The target is a late competence development ComFB family protein from Bacillaceae.

Target sequence: MRVFNAMEPLVAEALHENWSDINMPCKCDTCKNDVIAITLNSLKPRYVSKDYGMAFVKAQYFDKQMKADMYVKIGEAVRKVAENPQCENYNFIPSNSQL

Starting binder sequence: SKQIERLMEQLYLKYISLRRQIFKEENYEILERLYQQELQTIRQLLEAVDIPNDPDPAELIRWAKRMEVKTKRDIREARRRINQ

All structures and binding outcomes here are computed rather than measured.

## Variant 1: M8→W

In a word, the predicted binding of M8→W is worse, and by a wide margin. Binder M8, in helix 1, rests against target Y52, but with tryptophan there, no reliable bound arrangement emerges. The rigid double ring is probably too bulky for a space that suits flexible methionine. The starting binder remains the template, the best design so far and the basis for each new edit.

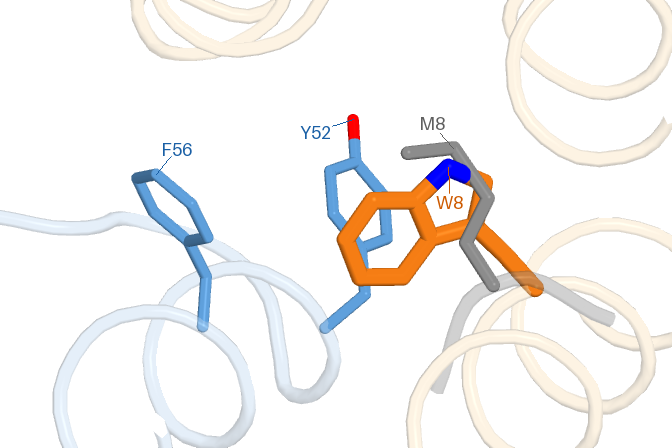
M8→W beside target Y52 and F56, with the old side chain gray, the new one orange and target residues blue. Here and below, any dashes link polar atoms that lie close in one sampled model; the discussion ignores those that don't recur across predictions.

## Variant 2: L60→I

Let's talk about L60→I, which leaves predicted binding about the same. At this helix 3 position, both leucine and isoleucine lie against target F56, so shifting the branch point seems to matter little. The template keeps leucine.

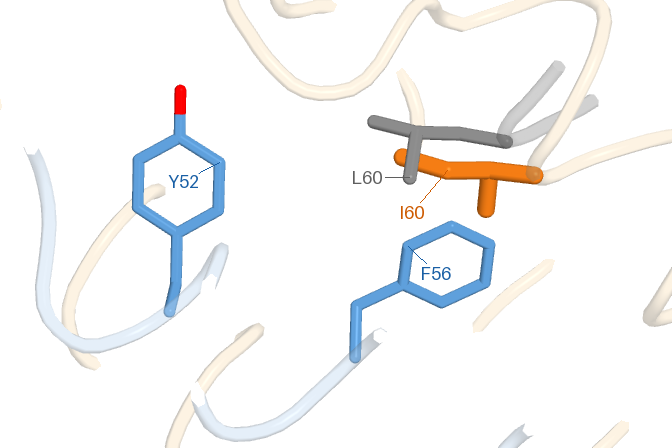
L60→I beside target Y52 and F56.

## Variant 3: Y12→F

The Y12→F variant is assessed here, and its predicted binding is stronger than the template's. Either ring sits against target A55 and F56 from helix 1. The edit removes only a hydroxyl, which may be costly to bury against these nonpolar side chains. F12 is carried forward.

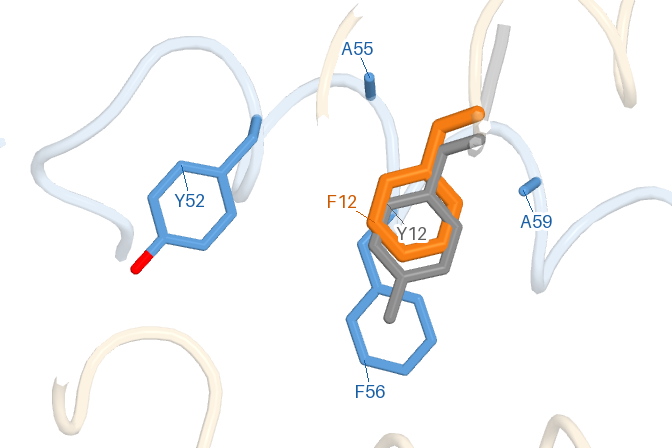
Y12→F among target Y52, A55, F56 and A59.

## Variant 4: I16→D

The short verdict on I16→D is far worse predicted binding. Binder I16, in helix 1, nestles against target K58, A59 and F62, whereas the aspartate variant cannot be placed on the target with confidence. Despite the nearby lysine, burying a charge in this largely hydrophobic patch is probably too expensive.

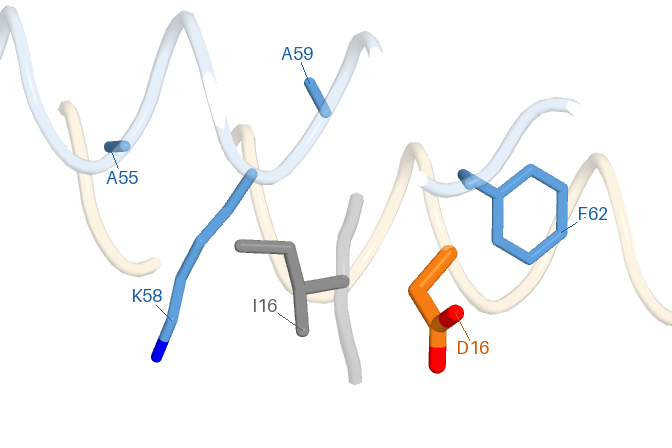
I16→D among target A55, K58, A59 and F62.

## Variant 5: L60→I

Let's revisit L60→I, now alongside binder F12: it makes no appreciable difference to modelled binding. Contact with target F56 persists. Elsewhere, binder E5, F12 and P55 gain packing contacts, while binder R66 loses its salt bridge to target D63. The edit is set aside.

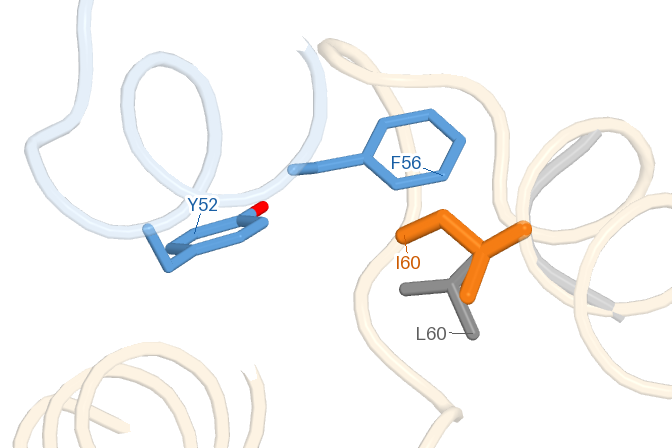
L60→I with target Y52 and F56.

## Variant 6: E59→Q

Next to be assessed is E59→Q, whose predicted binding is on par with the template's. Binder E59, in helix 3, forms a salt bridge with target R46, leans on target F56 and hydrogen-bonds to target Q60. Uncharged glutamine only grazes them, and the contacts do not explain why that costs so little. The template keeps E59.

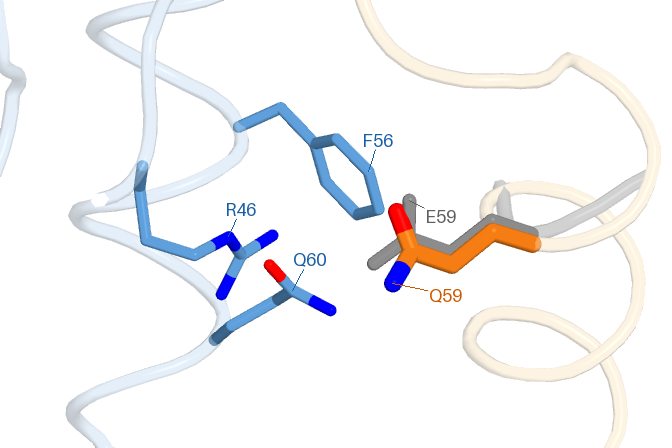
E59→Q near target R46, F56 and Q60.

## Variant 7: W63→V

Summed up in a word, the prediction for W63→V is worse. Binder W63, in helix 3, spans target F56, A59 and Q60. Valine no longer reaches A59, and binder E59 loses its hydrogen bond to target Q60. Binder M67 picks up the A59 contact but apparently cannot replace the broad indole ring.

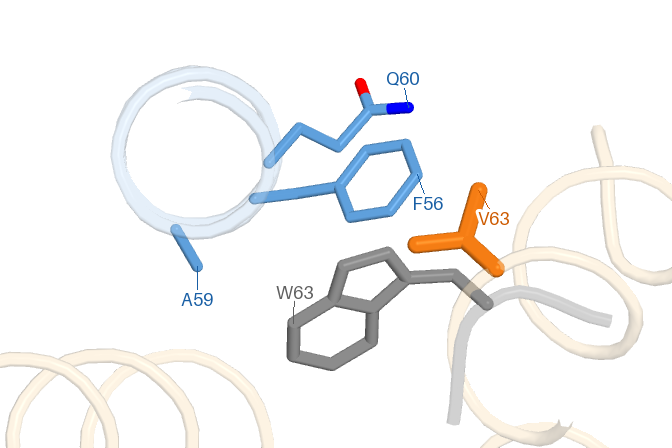
W63→V beside target F56, A59 and Q60.

## Variant 8: E5→V

Consider E5→V, which hurts predicted binding. Binder E5, early in helix 1, pairs with the positive charge of target K50 and touches target Y52. Valine keeps the tyrosine contact but cannot form a salt bridge, suggesting that this spot rewards polar interactions as well as packing.

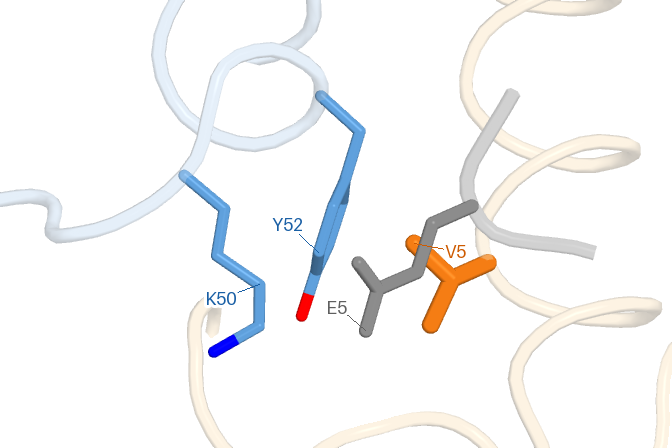
E5→V near target K50 and Y52.

## Variant 9: P57→D

For the P57→D variant, computed binding is stronger than the template's. Binder P57, in helix 3, has no lasting contact with the target, while aspartate hydrogen-bonds to target Y52, a plausible source of the gain.

Nearby contacts also rearrange. Binder K2 gains a salt bridge to target D51, and binder E5 trades its salt bridge with target K50 for a hydrogen bond to the D51 backbone. The negative charge of binder E9 no longer sits close to D51, though binder D54 loses a hydrogen bond to the backbone of target S49. D57 joins F12 in the template.

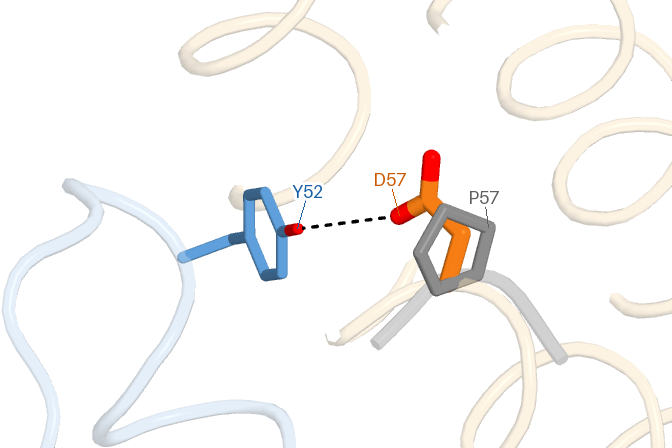
P57→D beside target Y52.

## Variant 10: I16→F

One word covers the prediction for I16→F: worse. Both side chains touch target A55, K58, A59 and F62, but target D51 loses its salt bridge to binder K2 and its backbone hydrogen bond to binder E5. The larger ring may nudge helix 1 out of place. Together with I16→D, this suggests that both shape and hydrophobicity count.

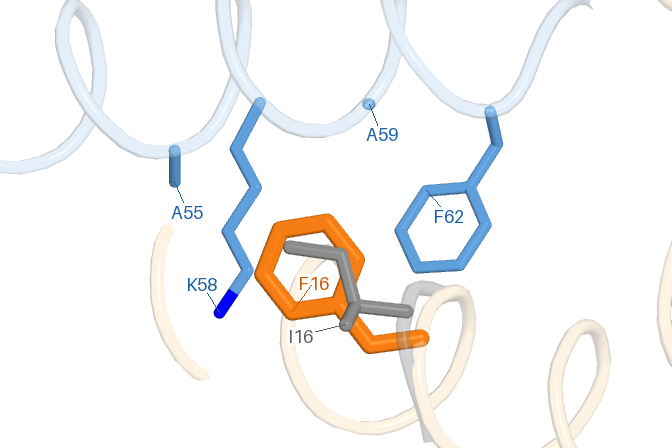
I16→F among target A55, K58, A59 and F62.

## Variant 11: Y15→M

Let's turn to Y15→M, which weakens modelled binding. Binder Y15, in helix 1, lies against target A59, whereas methionine makes no consistent contact. A flat, rigid ring probably covers that small alanine better than a flexible chain does.

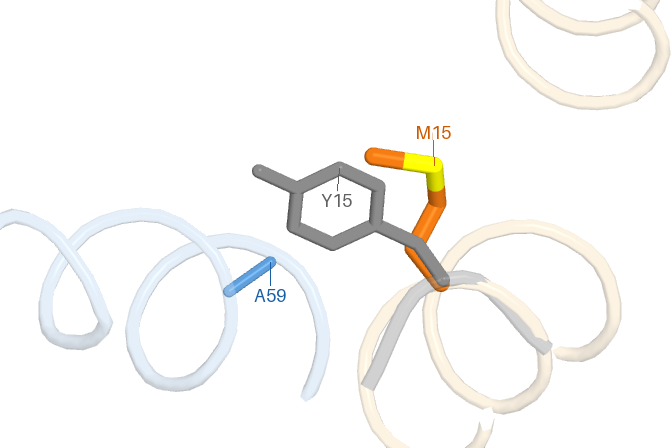
Y15→M beside target A59.

## Variant 12: F23→D

The variant assessed here is F23→D, and its predicted binding exceeds the template's. Binder F23, late in helix 1, has no persistent target contact, and aspartate merely brushes target F62, so the contacts do not explain the gain. A polar residue may simply suit the rim of the interface. D23 is carried forward.

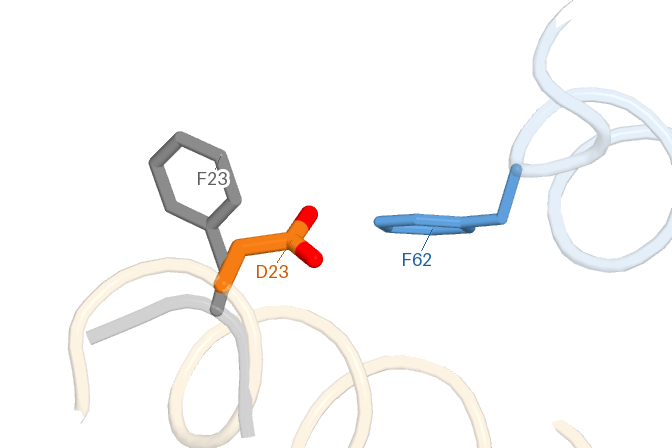
F23→D near target F62.

## Variant 13: L13→A

Put in a word, L13→A is predicted to be worse. Binder L13, in helix 1, reaches target A55, and alanine loses that contact, presumably because a lone methyl group is too short. Binder E5 also stops packing against target K50 and D51.

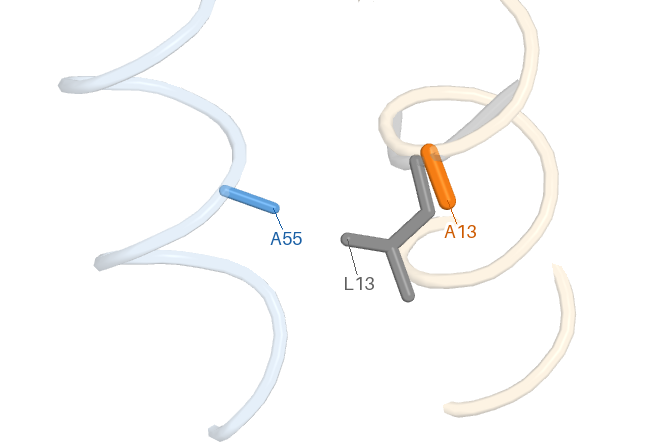
L13→A beside target A55.

## Variant 14: P52→H

Now take P52→H, which leaves expected binding essentially unchanged. In the template, binder loop residue P52 makes no stable target contact, while histidine settles against target Y52. Binder E5 regains its salt bridge to target K50, but binder K2 and E5 lose their polar bonds to target D51. These shifts may cancel out, and proline stays.

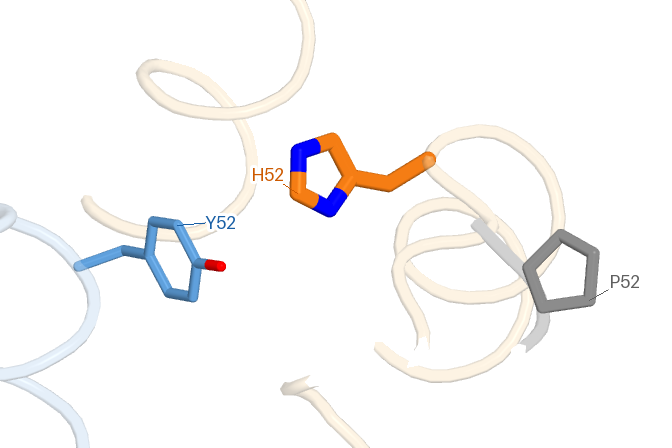
P52→H near target Y52, with the old binder overlaid on the new pose.

## Variant 15: W63→Y

With the W63→Y variant, predicted binding is far weaker than the template's. Like valine, tyrosine keeps target F56 and Q60 but misses A59. The polar bonds from binder K2 and E5 to target D51 also disappear. Tryptophan's reach seems to matter more than aromaticity alone, though the contacts do not explain the size of the drop.

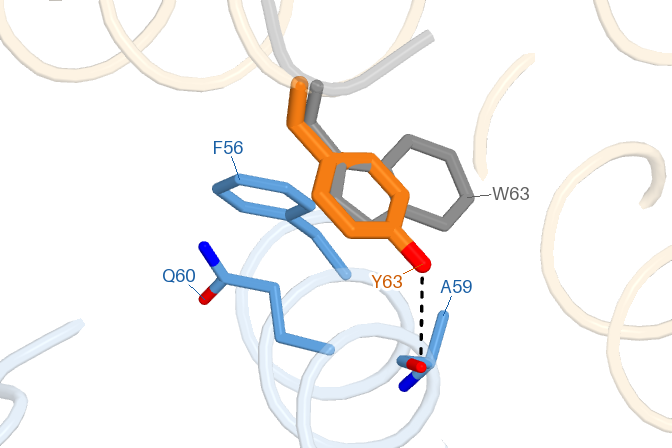
W63→Y beside target F56, A59 and Q60.

## Variant 16: L60→I

On the current template, the word for L60→I's predicted effect is neutral. Both isomers touch target Y52 and F56, and leucine is retained. Binder K2 and E5 again lose their polar bonds to target D51, so that loss alone is unlikely to explain the setbacks in other variants.

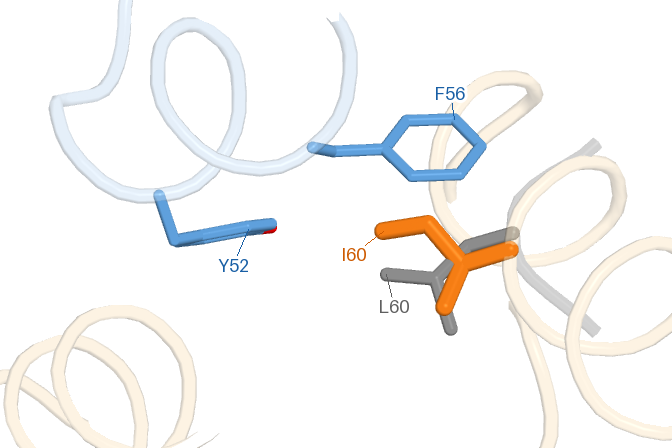
L60→I next to target Y52 and F56.

## Variant 17: L13→M

Let's look at L13→M, which hardly alters predicted binding. Methionine only skims target A55, where leucine packs against it. Unlike alanine, it may retain enough nonpolar bulk to shield this spot from water. The template keeps L13.

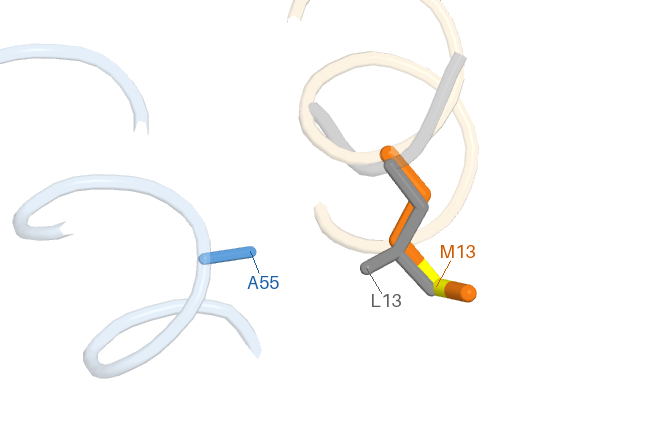
L13→M beside target A55.

## Variant 18: I16→F

The I16→F variant is assessed again, now with binder D23 present, and its predicted binding is weaker than the template's. The ring still meets target A55, K58, A59 and F62, while binder K2 and E5 lose contacts with target D51. The repeated result supports a poorer fit for phenylalanine, and I16 stays.

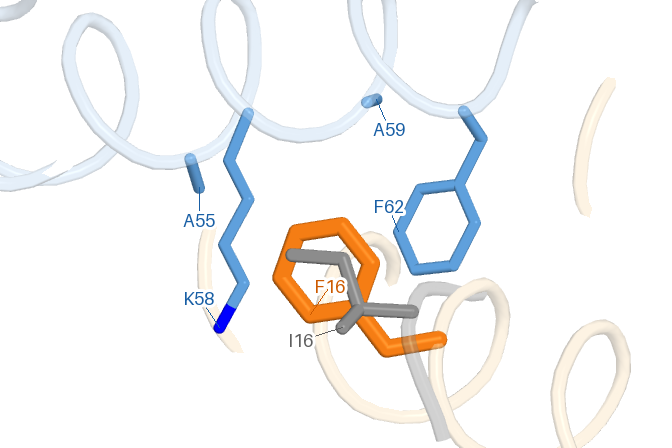
I16→F with target A55, K58, A59 and F62.

## What the target wants

The best design overall carries Y12→F/P57→D/F23→D. It has a confidently modelled interface and is predicted to bind far better than the starting binder.

Final binder sequence: SKQIERLMEQLFLKYISLRRQIDKEENYEILERLYQQELQTIRQLLEAVDIPNDPDDAELIRWAKRMEVKTKRDIREARRRINQ

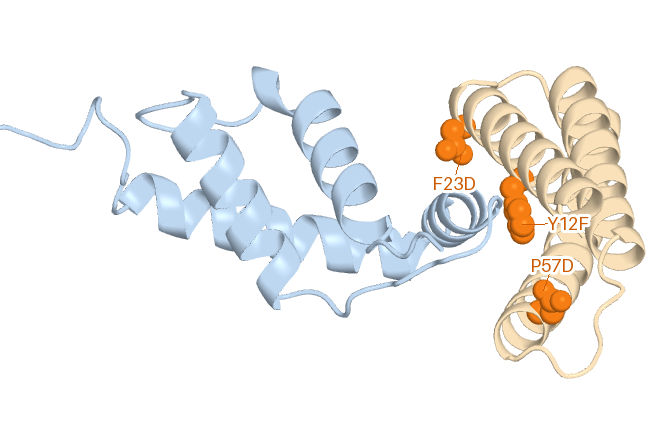
The whole final complex, with the target pale blue, the binder pale orange and the side chains that differ from the start as orange spheres.

The predictions favor a closely fitted hydrophobic face, formed by binder helices 1 and 3, over target Y52, A55, F56, A59 and F62. On the binder, that means flexible methionine at 8, phenylalanine at 12, tyrosine at 15, compact isoleucine at 16 and broad tryptophan at 63. Position 13 accepts leucine or methionine, and position 60 accepts leucine or isoleucine.

Around that core, they favor polar binder residues: glutamate at 5 by the target's K50–Y52 loop, aspartate at 57 to hydrogen-bond with target Y52, and aspartate at 23, for less clear reasons. Not every contact earns a predicted benefit, since the binder fares about the same without E59's salt bridge or with added packing from histidine at 52.

The predictions argue against extra bulk at binder positions 8 and 16, a negative charge at 16, a nonpolar replacement at 5, and side chains at 13, 15 or 63 that fall short of the target's small alanines, A55 and A59.